Mutations in a minibinder designed against Alcaligenes 3-deoxy-D-manno-octulosonic acid kinase

Target sequence: MNVTSETVFSLPGGGTLLAPELVDQLDLNPDALQAWFEATSYGDQASKVGQGGRQAAWFVNGPFGQAVLRHYRRGGLVARFNESAYLWQGASRTRSWREFQVMSYLYNKGLAVPKVLAGAWWQQGFWYHAALISQRVPNVQPLALSLDRASPEAVAHEIVRMHQFEVWHADLNAYNILLDANDKVWLIDFDRARQGPVSPAQALGNVQRLRRSLLKVCGPRGDQWWEQMFSAYHRETQR

Starting binder sequence: MSEQQKINAILLELVTAAYREAMEEVNQQLADAYRREANGETSDDPRVLDIDQAQDLMLDIEEIPDGLVYIIRNSQ

In silico complex, binder last:
Amino acid sequence: MNVTSETVFSLPGGGTLLAPELVDQLDLNPDALQAWFEATSYGDQASKVGQGGRQAAWFVNGPFGQAVLRHYRRGGLVARFNESAYLWQGASRTRSWREFQVMSYLYNKGLAVPKVLAGAWWQQGFWYHAALISQRVPNVQPLALSLDRASPEAVAHEIVRMHQFEVWHADLNAYNILLDANDKVWLIDFDRARQGPVSPAQALGNVQRLRRSLLKVCGPRGDQWWEQMFSAYHRETQR
Amino acid sequence: MSEQQKINAILLELVTAAYREAMEEVNQQLADAYRREANGETSDDPRVLDIDQAQDLMLDIEEIPDGLVYIIRNSQ
Repeated sequence: MNVTSETVFSLPGGGTLLAPELVDQLDLNPDALQAWFEATSYGDQASKVGQGGRQAAWFVNGPFGQAVLRHYRRGGLVARFNESAYLWQGASRTRSWREFQVMSYLYNKGLAVPKVLAGAWWQQGFWYHAALISQRVPNVQPLALSLDRASPEAVAHEIVRMHQFEVWHADLNAYNILLDANDKVWLIDFDRARQGPVSPAQALGNVQRLRRSLLKVCGPRGDQWWEQMFSAYHRETQR
Repeated sequence: MSEQQKINAILLELVTAAYREAMEEVNQQLADAYRREANGETSDDPRVLDIDQAQDLMLDIEEIPDGLVYIIRNSQ
């Protein structure tokens, strides 16, 4: 279902996009919405995602149901200023706005991606901070930990569909591909993803990044699995 | 031209030059990373970027020109 992408709801010092079903069902007061993006507001209904990760992602249970709350972090060039500060270029250029749009689009096209619920930003001068809330897919494992049961053809199919829907993934790796309890393949983490025609070189870049990830994490077995996946990808794009 | 407009023009030129230098360095890092991968080499030097790190940095730097245009337009 398409989201009305240009309706902005107010936050203290910022704004947010919301999935349309939340607009009619929930308190849209700016302070109430702000609380959605603060893990401490959930009390025992929030827990950190994963081991040893930065404190940027949380499993939360809120009025919108079970979700993942993620605060955007930068590495590299901006480390001196703040790991979470980004150059302000207007609301529609924020990471959270862009990811909300891409995920909403893909979800409505029927690609297996989590439903995005909210994408928020807070501006301070020339900088901003951002966060995203998306529905939690239950009972998932990353490809990195489920290679034995992962169908190379099923993973290839989802990647082909993503490219056919004109989306390039900025970080396609063995942890951003999930398998659920029914072996359904899900794609996650569309931070810095790009919408627009995906050239053969861009498409190859996505699948080669996945290859490097599988080799690093799973060794030669990951590379052998990748070769099967890439063969399936190539066959499907040649049709 | 106002004093602020002259200052903004100089800042734009300086940041544009820094952007070009950053893109040149990242492009060189990426080329070197592809060469190391082709040769089966790795590096433990934290200043040396692998392919994925260089690609990520390139994405970050590519955002800077839009931000510069926004700042200049909103300073007029």

All structures and binding effects were computed, and none was tested by experiment.

Variant 1. Asp52Glu, Leu57Tyr, Asp60Glu and Ile71Val altered the binder's second helix. Asp52 had formed salt bridges with target Arg209 and Arg212, and Asp60 with target Arg95 and Arg192. Leu57 had grazed target Leu77, and Ile71 had rested on target Phe126. The mutations were predicted to weaken binding. No reliable binding mode emerged. Charge was conserved, so side-chain length or shape may have mattered.

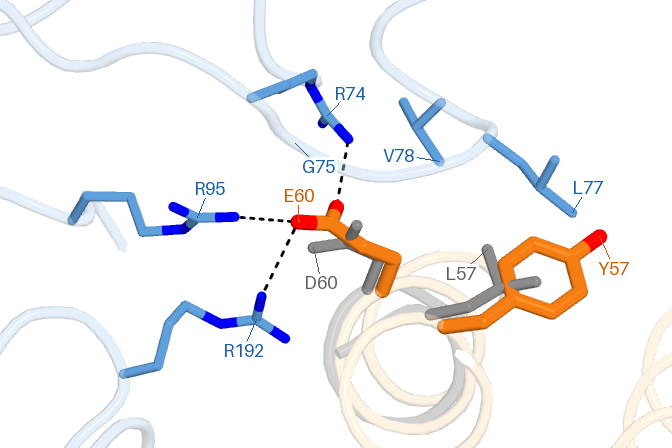
Asp60Glu and Leu57Tyr with target Leu77, Arg95 and Arg192, showing old side chains in gray, new ones in orange and target residues in blue. In every panel, a dashed line is a polar contact in that particular model; the discussion ignores those that don't recur across predictions.

Variant 2. Lys6Ile, Ile51Leu, Tyr70Arg and Ile71Leu were applied to the starting sequence. Lys6, in the first helix, had no persistent target contact. Ile51 had lain against target Arg212, Tyr70 against target Trp88 and Gln89, and Ile71 against target Phe126. The predicted effect was weaker binding. The binder could not be placed reliably. Tyr70Arg plausibly contributed by trading aromatic packing for positive charge near an arginine-rich surface.

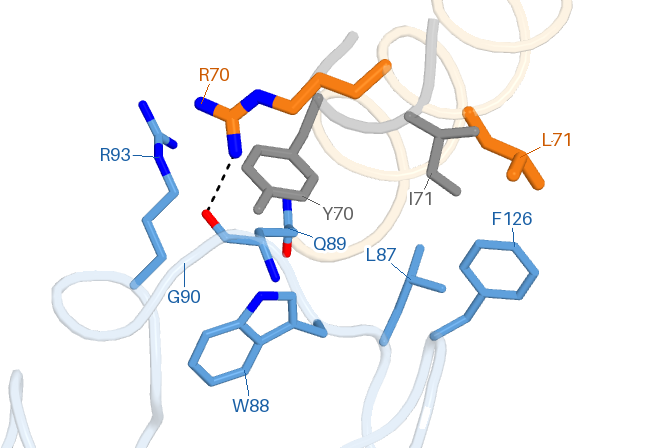
Tyr70Arg and Ile71Leu with target Trp88, Gln89, Arg93 and Phe126.

Variant 3. Val26Thr and Tyr34Arg changed first-helix residues without lasting target contacts, while Gln55Glu and Asp66Glu changed the second helix. Gln55 had hydrogen-bonded to target Arg209, and Asp66 had paired with target Arg93. Predicted affinity improved, and this variant became the parent sequence. Glu55 formed salt bridges with Arg209 and Arg212, although binder Asp52 lost its bridge to Arg209. Glu66 still paired with Arg93, and Thr26 and Arg34 stayed clear of the target. A new carboxylate beside these arginines was a plausible cause, but no mutation was tested alone.

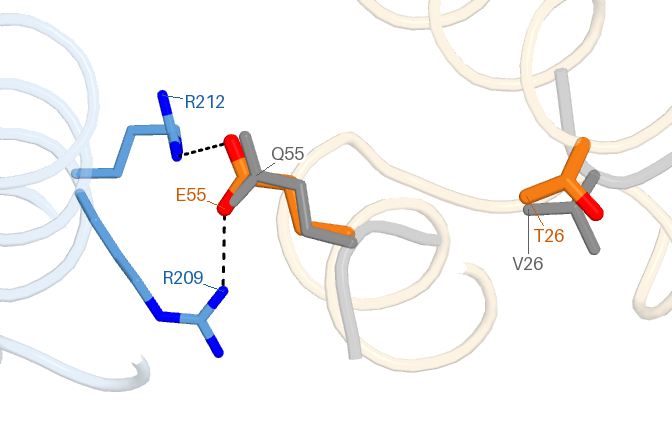
Gln55Glu and Val26Thr with target Arg209 and Arg212.

Variant 4. Leu59Trp enlarged a second-helix residue that had packed against Trp168 and Arg192, both in target loops. The mutation was expected to weaken binding. Trp59 still touched Trp168 but no longer packed against Arg192, which gained a salt bridge with binder Asp56. The rigid indole probably fitted this site less well than the smaller leucine.

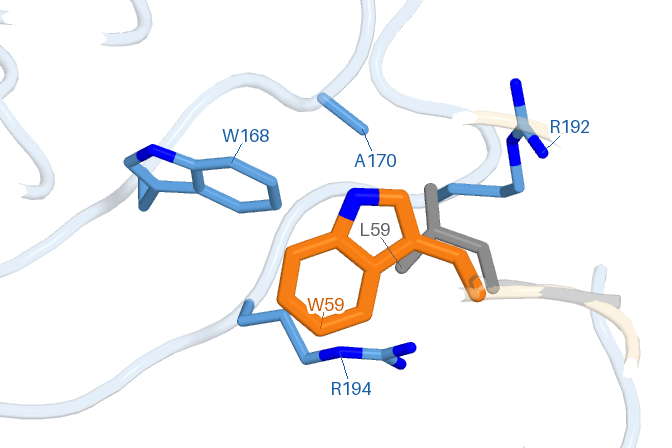
Leu59Trp with target Trp168, Ala170, Arg192 and Arg194.

Variant 5. Asp56Asn, Leu59His, Glu62Phe and Glu66Arg ran along the second helix. Asp56, Glu62 and Glu66 had paired with target Arg209, Arg194 and Arg93, respectively, and Leu59 had contacted target Trp168 and Arg192. The computed effect was much weaker binding. Modeling gave no dependable complex. Neutralizing or reversing these acids presumably removed attraction to the arginines, and Arg66 may have repelled Arg93.

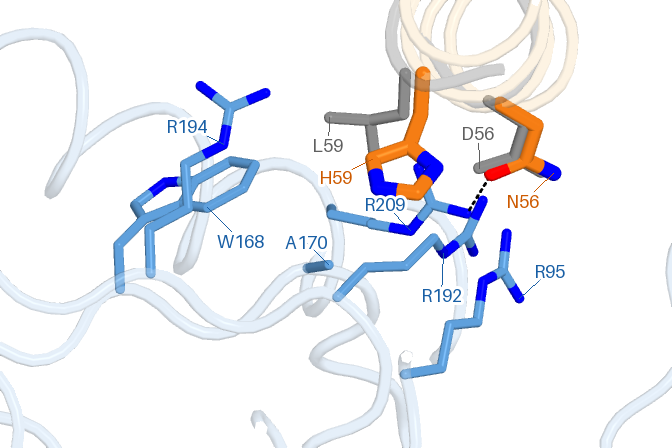
Leu59His and Asp56Asn with target Trp168, Arg192 and Arg209.

Variant 6. Glu37Val, Leu59Phe, Asp60Met and Glu66Ala were combined. Glu37, in the first helix, had brushed target Arg212, and Leu59 had sat against target Trp168 and Arg192. Asp60 had touched target Val78 and paired with Arg192, while Glu66 had paired with target Arg93. Predicted affinity fell far below that of the parent sequence. The binder's position was uncertain. Nonpolar side chains cannot replace salt bridges, which may explain the loss.

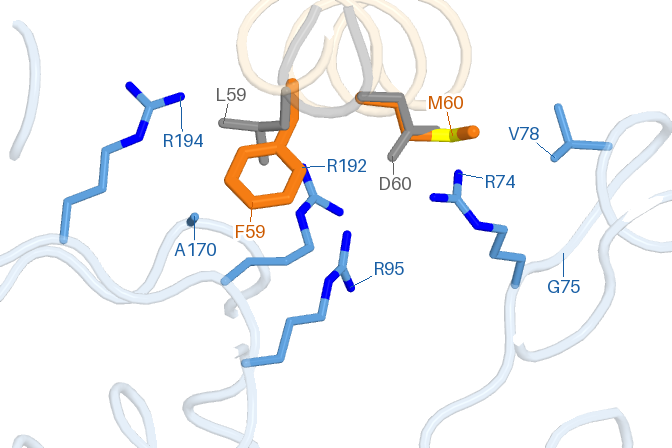
Leu59Phe and Asp60Met with target Val78, Arg95 and Arg192.

Variant 7. Asp50Glu changed a loop residue without a stable target contact, alongside Ile51His, Glu62Asp and Glu63Gln in the second helix. Ile51 had packed against target Arg212, and Glu62 and Glu63 had paired with target Arg194 and Arg95, respectively. The set was predicted to weaken binding greatly. His51 still met Arg212 and Glu50 remained free, but Asp62 lost contact and Gln63 only skimmed target Gln89, Arg95 and Arg98. Binder Asp56 gained a bridge to target Arg192, while binder Asp60 left target Val78. Position 62 may have needed glutamate's reach, and position 63 its charge.

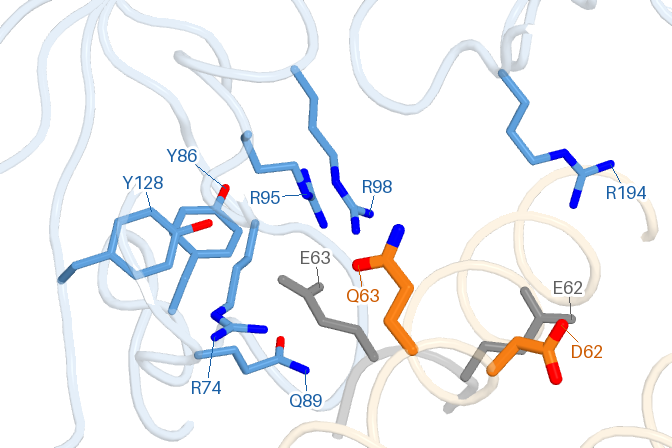
Glu63Gln and Glu62Asp with target Gln89, Arg95, Arg98 and Arg194.

Variant 8. Ile51Ser, Glu55Leu, Leu59Ala and Asp60Leu were introduced together. Ile51 had contacted target Arg212, and Glu55 had bridged target Arg209 and Arg212. Leu59 had touched target Trp168 and Arg192, and Asp60 target Val78 and Arg192. The expected effect was a large loss of binding. No credible bound arrangement was found. Shrinking the hydrophobic residues while removing acids probably cost both packing and electrostatic attraction.

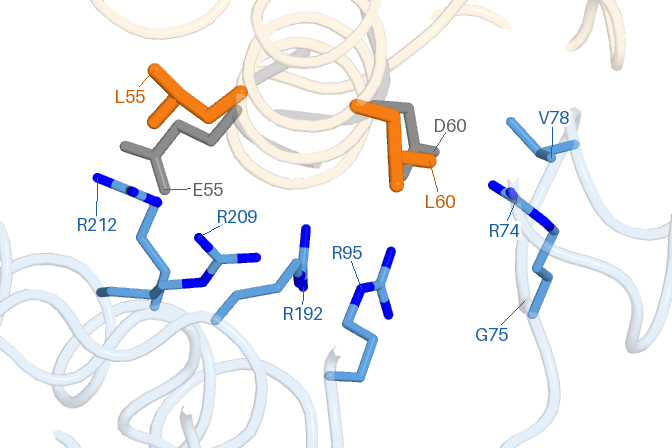
Asp60Leu and Glu55Leu with target Val78, Arg192, Arg209 and Arg212.

Variant 9. Asp50Thr, Ile51Glu, Asp52Glu and Leu59Gln altered the loop and second helix. Asp50 had no regular partner, whereas Ile51 had leaned on target Arg212 and Leu59 on target Trp168 and Arg192. Asp52 had packed against target Arg209 and paired with target Arg212 and Lys216. Computed affinity was far lower than for the parent sequence. The complex was poorly defined. Polar residues at 51 and 59 may have been poor substitutes for hydrophobic packing, even beside arginines.

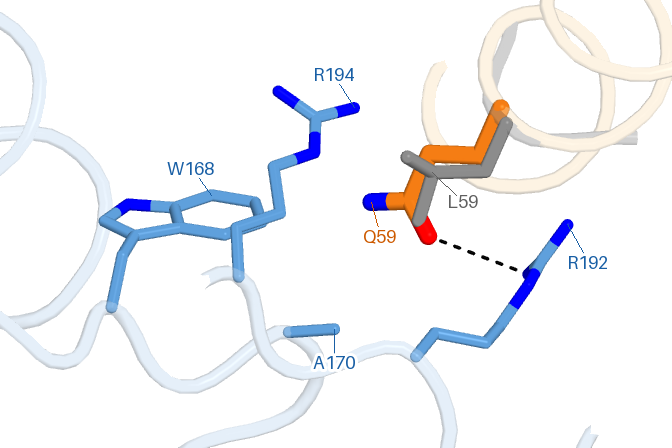
Leu59Gln with target Trp168, Ala170, Arg192 and Arg194.

Variant 10. Asp52Glu, Asp56Tyr, Leu59Thr and Glu63Leu lay along one face of the second helix. Asp52 had paired with target Arg212 and Lys216, Asp56 with target Arg209, and Glu63 with target Arg95. Leu59 had contacted target Trp168 and Arg192. Binding was predicted to weaken sharply. The models gave no trustworthy placement. The lost charges at 56 and 63 were plausible causes, as was threonine's shorter reach at 59.

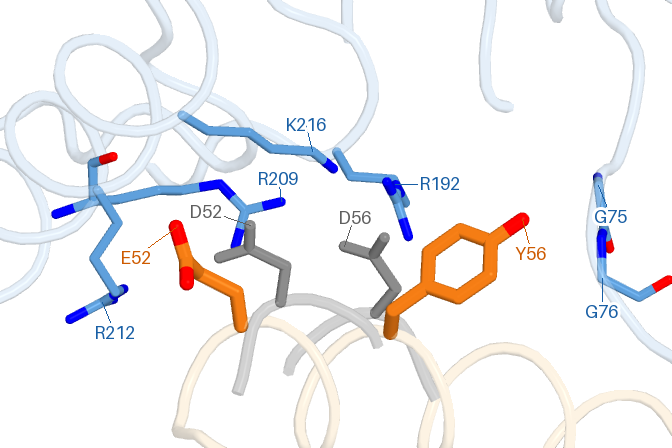
Asp52Glu and Asp56Tyr with target Arg192, Arg209, Arg212 and Lys216.

Variant 11. Glu13Ala removed a first-helix acid that had made no sustained target contact. Predicted binding was neither appreciably stronger nor weaker, and the parent sequence was kept. Ala13 was also clear of the target, suggesting that an acid's value depended on its position more than on its contribution to net charge.

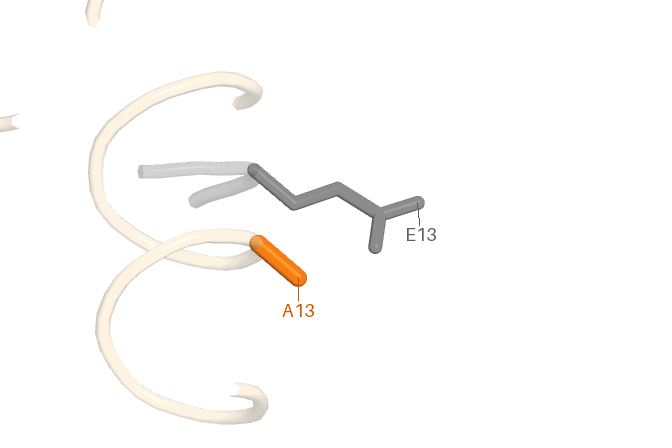
Glu13Ala, with no target residue close enough to be drawn.

Variant 12. Glu55Asp, Leu59Glu, Glu63Lys and Tyr70Trp spanned much of the second helix. Glu55 had paired with target Arg209 and Arg212, and Glu63 with target Arg95. Leu59 had packed against target Trp168 and Arg192, and Tyr70 against target Trp88 and Gln89. Predicted affinity dropped steeply. No convincing complex formed. Lys63 may have repelled Arg95 and Glu59 may have disrupted packing, so tryptophan at 70 could not be judged separately.

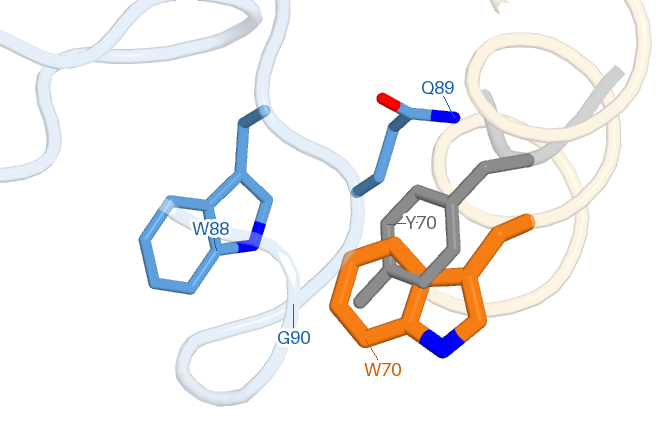
Tyr70Trp with target Trp88, Gln89 and Gly90.

Variant 13. Glu55Asp, Asp56Glu, Ile64Val and Tyr70Lys were made together. Glu55 had bridged target Arg209 and Arg212, and Asp56 had paired with Arg209. Ile64 had grazed target Leu87, and Tyr70 had rested on target Trp88 and Gln89. The mutations were expected to weaken binding. Asp55 only brushed Arg209, Glu56 only skimmed target Gly75, Gly76 and Arg192, and Val64 still grazed Leu87. Lys70 lay near the like-charged target Arg93. Binder Asp52 regained its bridge to Arg209, but binder Leu59 left target Trp168. Acid length apparently mattered, and repulsion at 70 may have added to the loss.

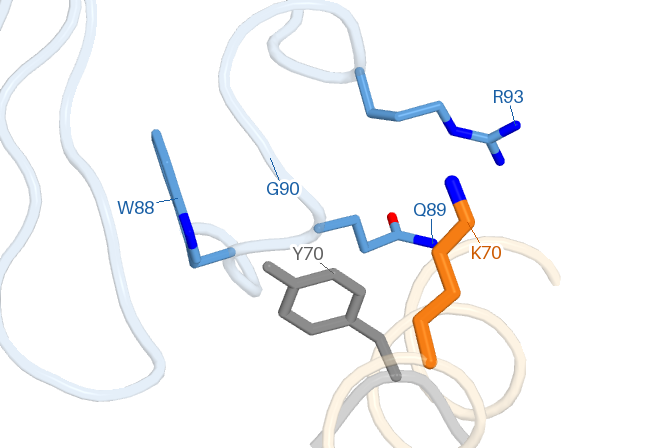
Tyr70Lys with target Trp88, Gln89, Gly90 and Arg93.

Variant 14. Pro65Tyr replaced a residue within the second helix that had no persistent target contact. The predicted effect was much stronger binding, and this variant became the parent sequence. Tyr65 made no lasting contact either, though binder Leu59 gained a backbone hydrogen bond to target Arg192. The contacts alone did not explain so large a gain. Proline lacks the amide hydrogen needed for regular helical bonding, so its removal may have steadied the helix and better aligned its side chains.

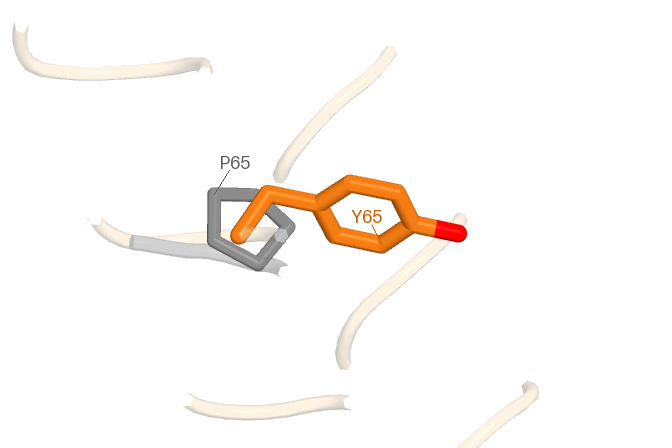
Pro65Tyr, with no target residue near enough to be shown.

Variant 15. Asp60Met, Glu63Trp, Ile64Leu and Leu68Tyr were applied to the new parent sequence. Asp60 had paired with target Arg192, and Glu63 with target Arg74, Arg95 and Arg192. Asp60 and Ile64 had packed against target Val78, and Leu68 against target Leu87. Predicted affinity was greatly diminished. Met60 and Tyr68 retained their packing, but Leu64 only brushed target Leu87 and Gln89. Trp63 hydrogen-bonded to target Gln89 and, through a backbone bond, to Arg93, and packed against target Arg93 and Arg98. Binder Leu59 lost its backbone bond, while Tyr70 and Ile71 left target Trp88 and Phe126, respectively. The new contacts apparently could not offset these losses and the missing salt bridges.

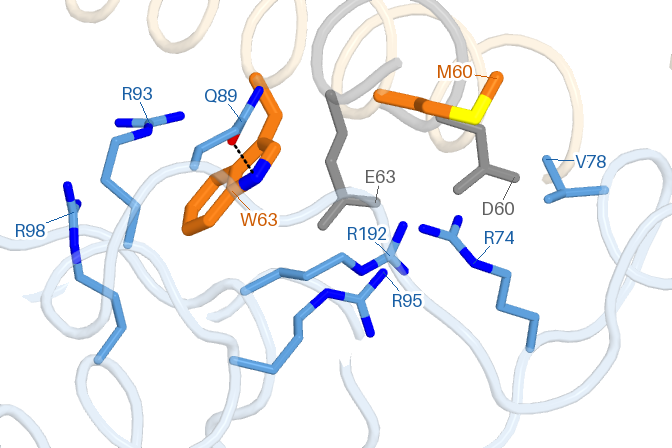
Glu63Trp and Asp60Met with target Arg74, Val78, Arg93, Arg95 and Arg192.

Variant 16. Gly67Arg added a long side chain where the second helix had lightly touched target Leu87 and Gln89. It was predicted to weaken binding severely. Arg67 packed against both, but binder Leu68, Tyr70 and Ile71 lost their packing on target Leu87, Trp88 and Phe126, respectively. The added bulk probably held the end of the helix away from the target, and positive charge may also have been unfavorable.

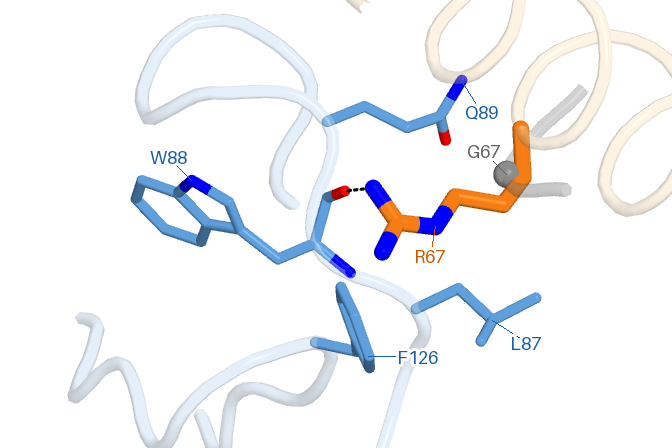
Gly67Arg with target Leu87, Trp88, Gln89 and Phe126.

Variant 14 was the best design overall, carrying Val26Thr, Tyr34Arg, Gln55Glu, Pro65Tyr and Asp66Glu. Its interface was modeled with confidence, and its predicted binding was far stronger than that of the starting design.

Final binder sequence: MSEQQKINAILLELVTAAYREAMEETNQQLADARRREANGETSDDPRVLDIDQAEDLMLDIEEIYEGLVYIIRNSQ

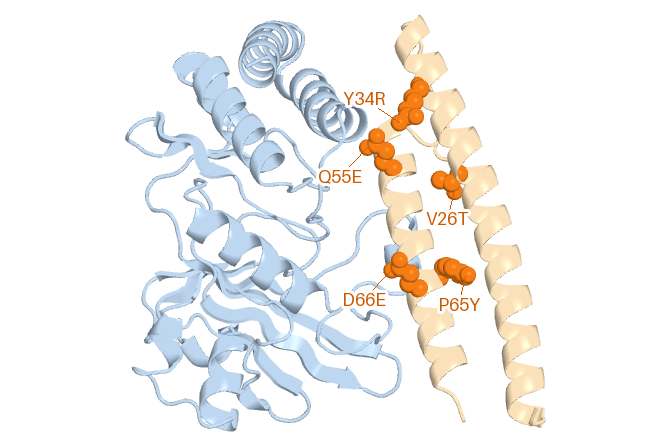
The final complex, with the target in pale blue, the binder in pale orange and side chains differing from the start as orange spheres.

The predictions favored a proline-free second helix presenting acids to the target's arginines. Binder Asp52, Glu55 and Asp56 served the Arg209 and Arg212 patch, Asp60 met Arg192, Glu63 met Arg74, Arg95 and Arg192, and Glu66 met Arg93. Nonpolar and aromatic packing completed the interface, with binder Ile51 on target Arg212, Leu59 on Arg192, Ile64 on Val78, Leu68 on Leu87, Tyr70 on Trp88 and Gln89, and Ile71 on Phe126.

Single mutations supported avoiding proline at 65, and preferring leucine to tryptophan at 59 and glycine to arginine at 67. Less directly, the combined mutations argued against removing interface acids, changing acid length at 55, 56 or 62, making 51 or 59 polar, or placing positive charge at 63, 66 or 70.